The target was the Obg domain of the GTPase Obg from Thermoanaerobacter sp.

Target sequence: MFIDTARIYIKAGDGGNGIISFRREKYVAYGGPDGGDGGKGGDVIFIADPNLSTLLDFKYRKKYIAQNGENGRGKNQYGKNGEDLYIKVPVGTLIINDETGEIIADLVKPNQKAIVLRGGKGGRGNAKFATPTLKTPRFAESGEKGKEMWVRLELKLL

Starting minibinder sequence: EDSSRDIILYLDKDEASEEIIIEQLRVMLEALRKNGDTNLDGRRVIITVPGDDGDKIQVVISLRSVIRLLERRQ

A model of the two together, with the target as the first chain:
Amino acid sequence: MFIDTARIYIKAGDGGNGIISFRREKYVAYGGPDGGDGGKGGDVIFIADPNLSTLLDFKYRKKYIAQNGENGRGKNQYGKNGEDLYIKVPVGTLIINDETGEIIADLVKPNQKAIVLRGGKGGRGNAKFATPTLKTPRFAESGEKGKEMWVRLELKLL
Amino acid sequence: EDSSRDIILYLDKDEASEEIIIEQLRVMLEALRKNGDTNLDGRRVIITVPGDDGDKIQVVISLRSVIRLLERRQ
Repeated sequence: MFIDTARIYIKAGDGGNGIISFRREKYVAYGGPDGGDGGKGGDVIFIADPNLSTLLDFKYRKKYIAQNGENGRGKNQYGKNGEDLYIKVPVGTLIINDETGEIIADLVKPNQKAIVLRGGKGGRGNAKFATPTLKTPRFAESGEKGKEMWVRLELKLL
Repeated sequence: EDSSRDIILYLDKDEASEEIIIEQLRVMLEALRKNGDTNLDGRRVIITVPGDDGDKIQVVISLRSVIRLLERRQ
């Protein structure tokens, strides 16, 4: 029994930051908070592609990084979510955490998907923290960093 | 911690008193609790205040240490 193998680095997108922002209002020292949330980072998703039969491409390209979410903006504008990254592998590909040896996913059916890394959450802007008793929050959340790892891909050949 | 979201607190020069900083931190903690943020470990608060001559003073403190600080002042 032959096993074709490859080792690749994957990283989910970082979440974008929420921001601290206040509306500009004439004759008011501080306008209400209007800082928007950051967007979600993109996921890393593997999909079994029945038209692929080898891991050859993974021997040349080793790094797969999903898009970060954008930071929030003033005027309650949310940051755009990062695009998910789809990584196509042959049907029958096993995805393994290279550091621990743990099996993460076993893609045995055509078009089967596995989310291996989820993108980082976007941070909340200061507008999200306003209350009747705190009308001028001067704080916001940073985005959550996307996780990263090395994975080993294994495809059994007859 | 690389998967947690930090809290960024920014104060202007006229808001950089200890009393104002403590009040903002207290309300921040209350807001996190109200929003159901139950795991506060690994989160940091990054406090930026203006220093003399246009310099910035930035303090990085764990959220757990902020909780202890606020408990001692009450």

All structures and outcomes below were computed, and no binding was measured.

## Mutant 1

For this binder, D to W at position 2 with R to M at position 43 was predicted to hinder binding. Loop position 2 made no lasting target contact with either residue. R43, in another loop, had formed a salt bridge with the target's E141, which neutral methionine could not replace. That loss was the likelier cause, and the starting design remained the current lead.

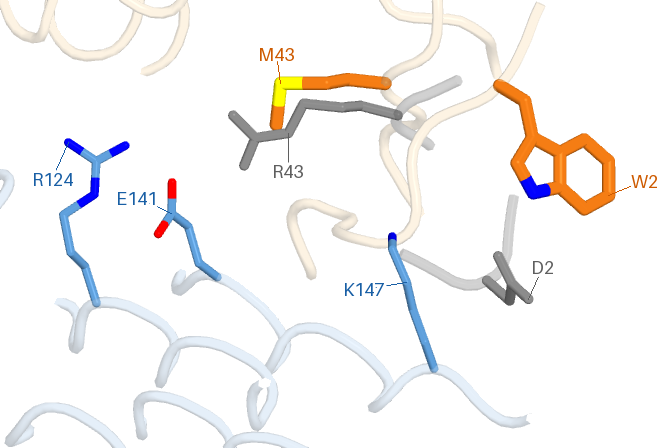
R to M at position 43 and D to W at position 2 near target R124, E141 and K147, with old side chains gray, new ones orange and target residues blue. These views use one predicted model apiece and draw its polar contacts as dashes; only those that persist from model to model count as bonds in the text.

## Mutant 2

After R to V at position 5, L to H at position 9 and Y to F at position 10, predicted affinity was much lower. Loop residue R5 had lain along target residues 141 to 144 and paired its charge with E141. In the binder's first strand, L9 had rested against target R138 and F139, and Y10 had hydrogen-bonded to R138, backbone to backbone. The pose shifted and all these contacts vanished, with no single swap identifiable as the cause.

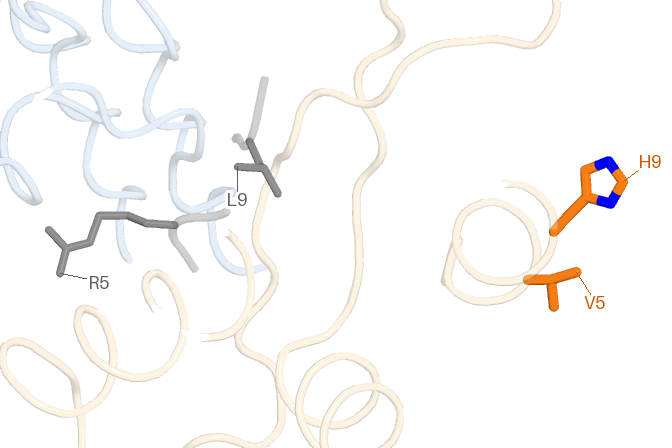
R to V at position 5 and L to H at position 9, with the old binder overlaid on the new pose and no target residue close enough to draw.

## Mutant 3

For I to L at position 8, Q to L at position 24 and L to K at position 32, the prediction was that binding was sharply down. Strand residue I8 had shared backbone hydrogen bonding with target A140. In the first helix, Q24 had bonded to the backbone of target R138, and L32 had grazed R124 and F129. The mutant could not be placed reliably, so its contacts offered no explanation.

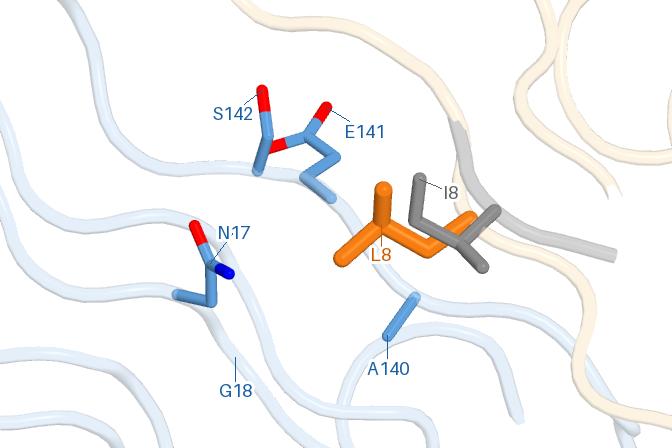
I to L at position 8, with target A140, E141 and S142.

## Mutant 4

Y to V at position 10 and G to Y at position 51 yielded a tighter predicted binder. V10 kept the backbone bond to target R138 and added a nonpolar contact with I20. Valine also favors strands, which may have helped. Position 51, in the second strand, had no stable target contact before or after, though a contribution from it could not be excluded. This mutant became the current lead.

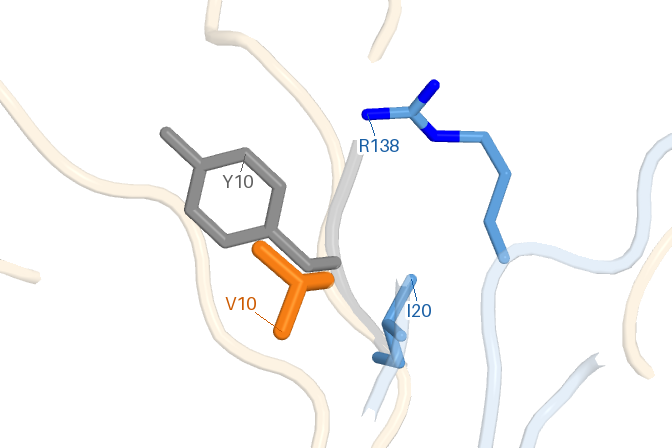
Y to V at position 10, with target I20 and R138.

## Mutant 5

The predicted affinity conferred by L to F at position 11, E to N at position 15 and N to L at position 35 roughly equaled that of the current lead. Strand residue F11 lay against target R138, as leucine had. Loop position 15 lost its salt bridge to R138 and its hydrogen bond to target Y30, while L35, on the helix, settled against target F129. A nonpolar gain may have offset the polar losses. The swaps were not kept.

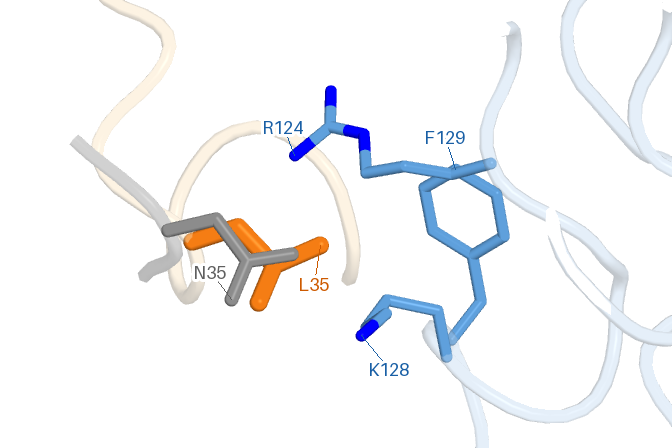
N to L at position 35, with target R124, K128 and F129.

## Mutant 6

I to V at position 8 with M to I at position 28 was predicted to help binding. The smaller V8 gave up contact with target S142 but preserved the backbone pairing with A140. On the helix, I28 took over methionine's contact with target F139, and the binder's A31 now met that residue too, suggesting a snugger fit around the ring. Although binder R5 lost its hydrogen bond to target G122, and E15 its bond to Y30, this mutant became the current lead.

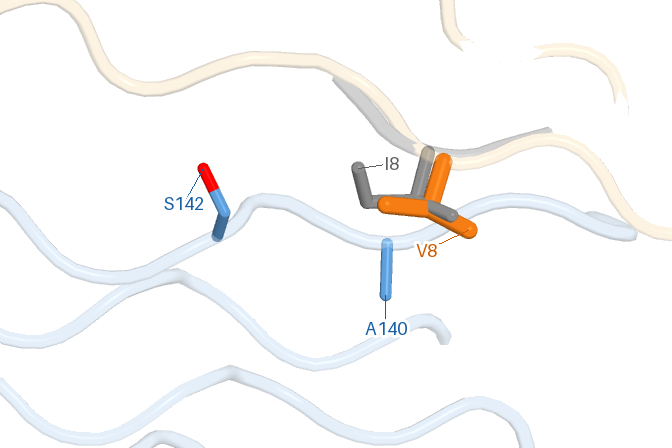
I to V at position 8, with target A140 and S142.

## Mutant 7

After E to D at position 15 and Q to S at position 24, modelled affinity was lower. Aspartate kept the charge but no longer formed the salt bridge to target R138, perhaps because it was shorter. Position 24 lost its slight contact with the same arginine, and the binder's L9 also came away from it.

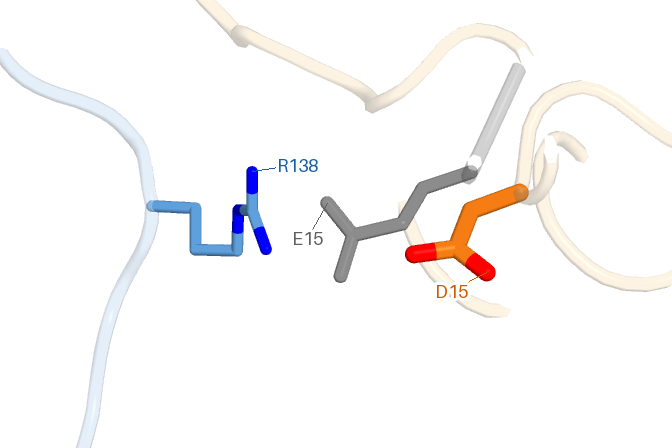
E to D at position 15, with target R138.

## Mutant 8

With L to Y at position 9 and E to Q at position 15, computed binding was down. Leucine had fitted against target R138 and F139, whereas the bulkier tyrosine only brushed them. Neutral Q15 lost the salt bridge to R138. Either change could have accounted for the decline.

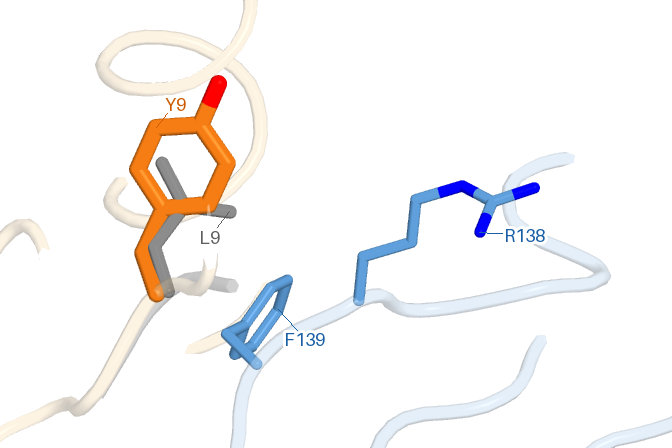
L to Y at position 9, with target R138 and F139.

## Mutant 9

L to Y at position 11 and E to D at position 15 yielded a far looser predicted binder. This time D15 did bridge to target R138, so aspartate could reach it, and Y11 lost only a marginal contact with that residue. The contacts did not explain so large a drop.

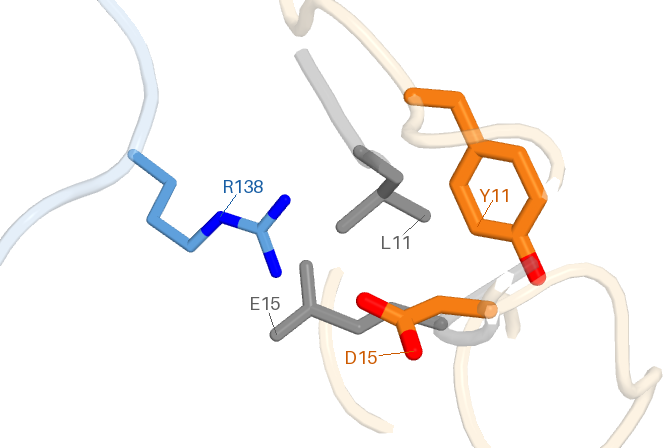
E to D at position 15 and L to Y at position 11, with target R138.

## Mutant 10

The expected affinity conferred by S to D at position 3, V to T at position 8 and V to N at position 27 about matched that of the current lead. D3, near the binder's N-terminus, brought a like charge close to target E141. T8, branched like valine, maintained the backbone pairing with target A140, and helix residue N27 still lay against L134. Both positions appeared to tolerate polar side chains, but the swaps were not carried forward.

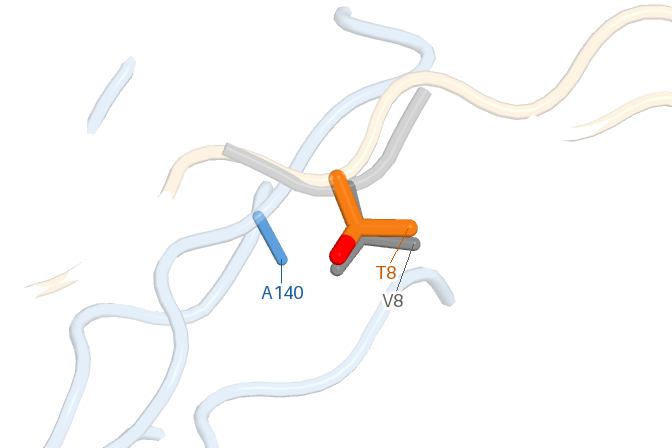
V to T at position 8, with target A140.

## Mutant 11

For this binder, V to Q at position 10, V to F at position 27 and I to Y at position 28 were together predicted to hinder binding. The aromatics reached further across the target: F27 added T133, and Y28 added F129 and a hydrogen bond to E141. However, Q10 lost target I20, binder I7 lost E141, and binder A31 lost F139. The larger rings may have disturbed the existing fit.

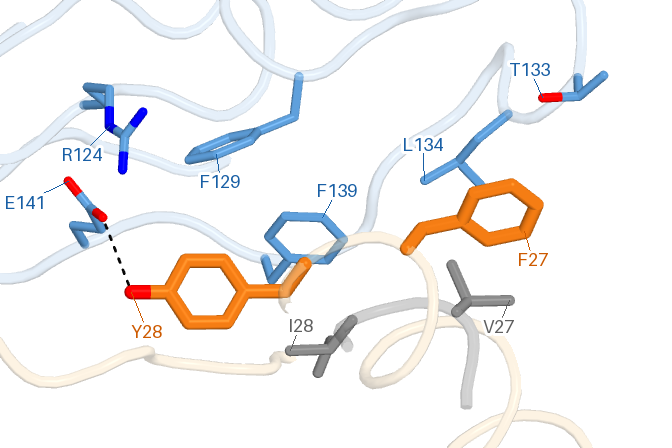
I to Y at position 28 and V to F at position 27, with target F129, T133, L134, F139 and E141.

## Mutant 12

After E to D at position 1 and L to R at position 11, predicted affinity was lower. Only faint contacts disappeared, those of E1 with target K147 and of L11 with R138. A positive charge near R138 might have been unfavorable, but the contacts did not establish a cause.

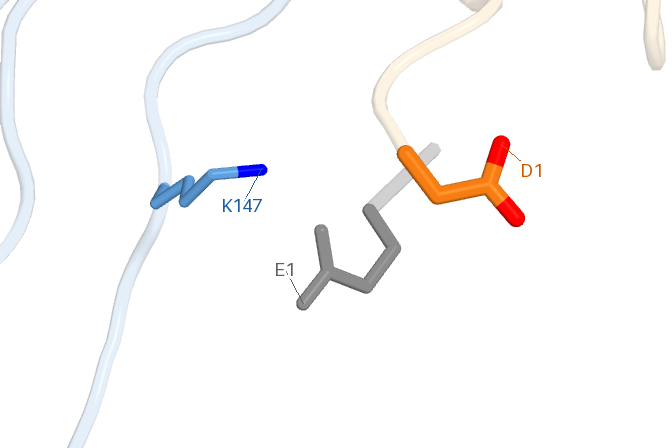
E to D at position 1, with target K147.

## Mutant 13

For D to Q at position 6 and V to E at position 10, predicted binding was essentially flat. Loop position 6 held target S142 through its backbone, which glutamine did equally well. E10 retained both the backbone bond to target R138 and the contact with I20, presumably through its side-chain carbons. The current lead was unchanged.

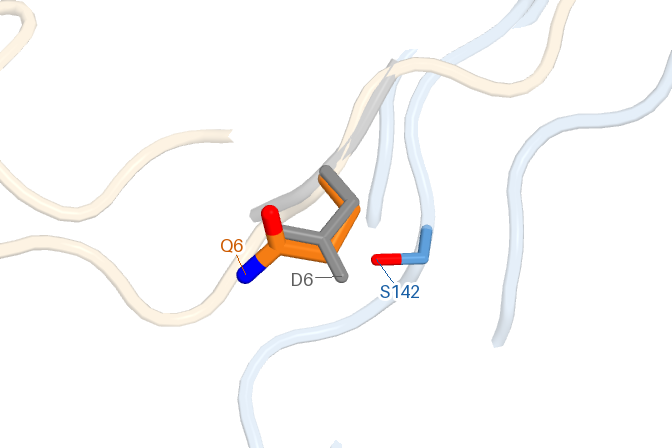
D to Q at position 6, with target S142.

## Mutant 14

V to W at position 10, E to Q at position 15 and I to L at position 28 yielded a looser binder in the model. Despite its size, W10 lost target I20, keeping only the backbone bond to R138. Q15 traded the salt bridge for hydrogen bonds to target Y30 and R138. L28 still met target F139, but binder A31 no longer did. These losses plausibly outweighed the new polar contacts.

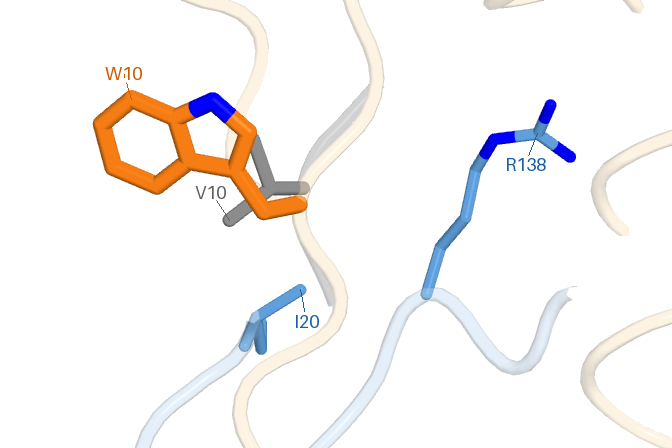
V to W at position 10, with target I20 and R138.

## Mutant 15

The predicted affinity conferred by S to R at position 4, D to K at position 6 and T to K at position 38 exceeded that of the current lead. All were loop positions. R4 only skimmed target S142, K6 kept the backbone bonds to it, and position 38 still had no lasting contact. Nearby, binder S3 gained backbone pairing with target K145, and R5 regained its bond to G122. The added positive charge may have suited the target's E141 and E144, although no new salt bridge appeared. This mutant became the current lead.

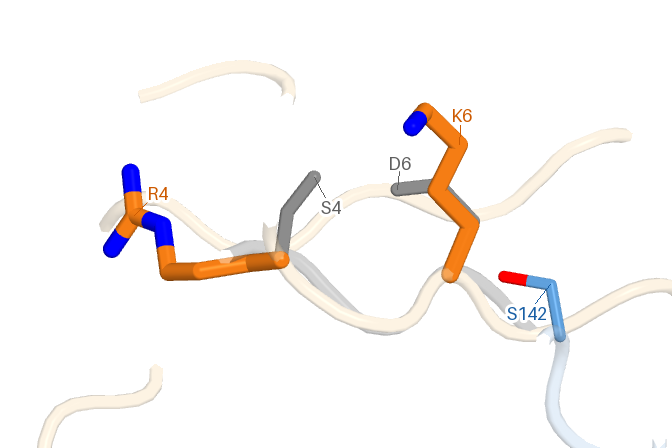
D to K at position 6 and S to R at position 4, with target S142.

## Mutant 16

K to Q at position 6 with N to E at position 35 was expected to hinder binding. Q6 preserved the backbone bonds to target S142. E35 formed a salt bridge with target R124, but binder D37 lost its own, so the arginine merely changed partners. E35 also sat near the like-charged E141, and binder A31 left target F139, either of which may have been costly.

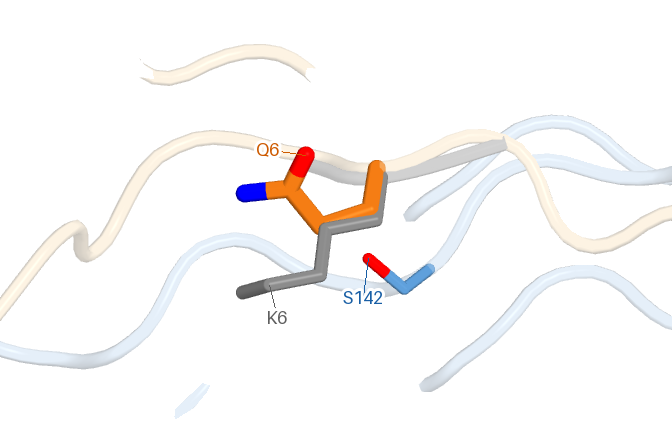
K to Q at position 6, with target S142.

## Mutant 17

After Q to M at position 24 and R to M at position 43, computed affinity was far lower. M24 lost a slight contact with target R138, and M43 only grazed E141, where arginine had made a salt bridge. Binder R5 also lost its bond to target G122. As in mutant 1, the decline was consistent with a need for positive charge at position 43.

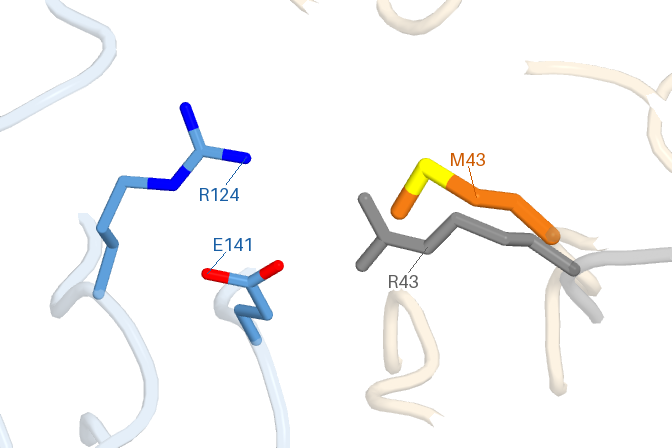
R to M at position 43, with target R124 and E141.

## Mutant 18

With L to K at position 32 and R to D at position 43, predicted binding was steeply down. D43 lost the salt bridge to target E141. K32 formed one instead, but gave up leucine's contact with target F129 and approached the positive R124, which lost its bridge to binder D37. Supplying the charge from the helix apparently did not compensate.

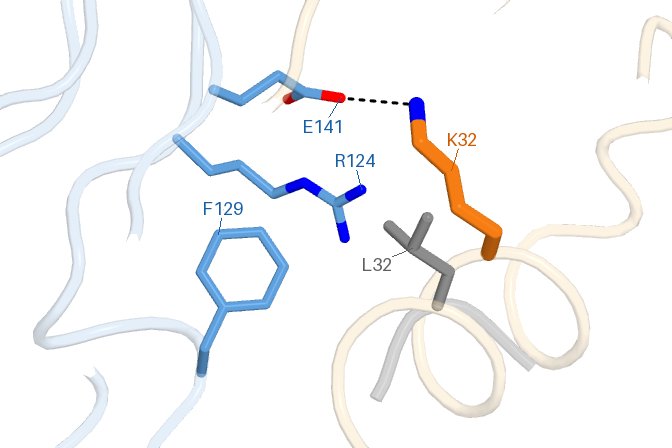
L to K at position 32, with target R124, F129 and E141.

## Final design

Mutant 15 was the best design overall, with a confidently modelled interface and much stronger predicted binding than the start. It combined the swaps of mutants 4, 6 and 15, giving R4, K6, V8, V10, I28, K38 and Y51.

Final sequence: EDSRRKIVLVLDKDEASEEIIIEQLRVILEALRKNGDKNLDGRRVIITVPYDDGDKIQVVISLRSVIRLLERRQ

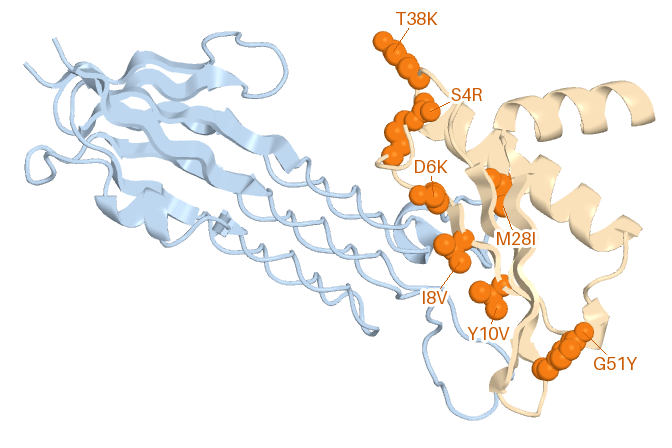
The final complex, with the target pale blue, the binder pale orange and side chains differing from the start as orange spheres.

Because swaps were always combined, individual preferences remained inferences. The predictions favored a binder whose positions 6, 8 and 10 paired through their backbones with target S142, A140 and R138, with position 3 reaching K145. Compact valines suited positions 8 and 10, although threonine and glutamate, respectively, were tolerated. Binder I7, L9, I28 and A31 gathered small or aliphatic side chains around target F139, while V10, V27 and L32 met I20, L134 and F129.

The favored charges were arginines at binder positions 5 and 43 facing target E141, aspartate at 37 facing R124, and glutamate at 15 facing R138, though the last could be lost in one mutant without net cost. The predictions argued against removing either arginine, replacing Q24, putting lysine at 32, or placing aromatic rings at 9, 10 or 28. Added contacts generally did not pay when they displaced existing ones.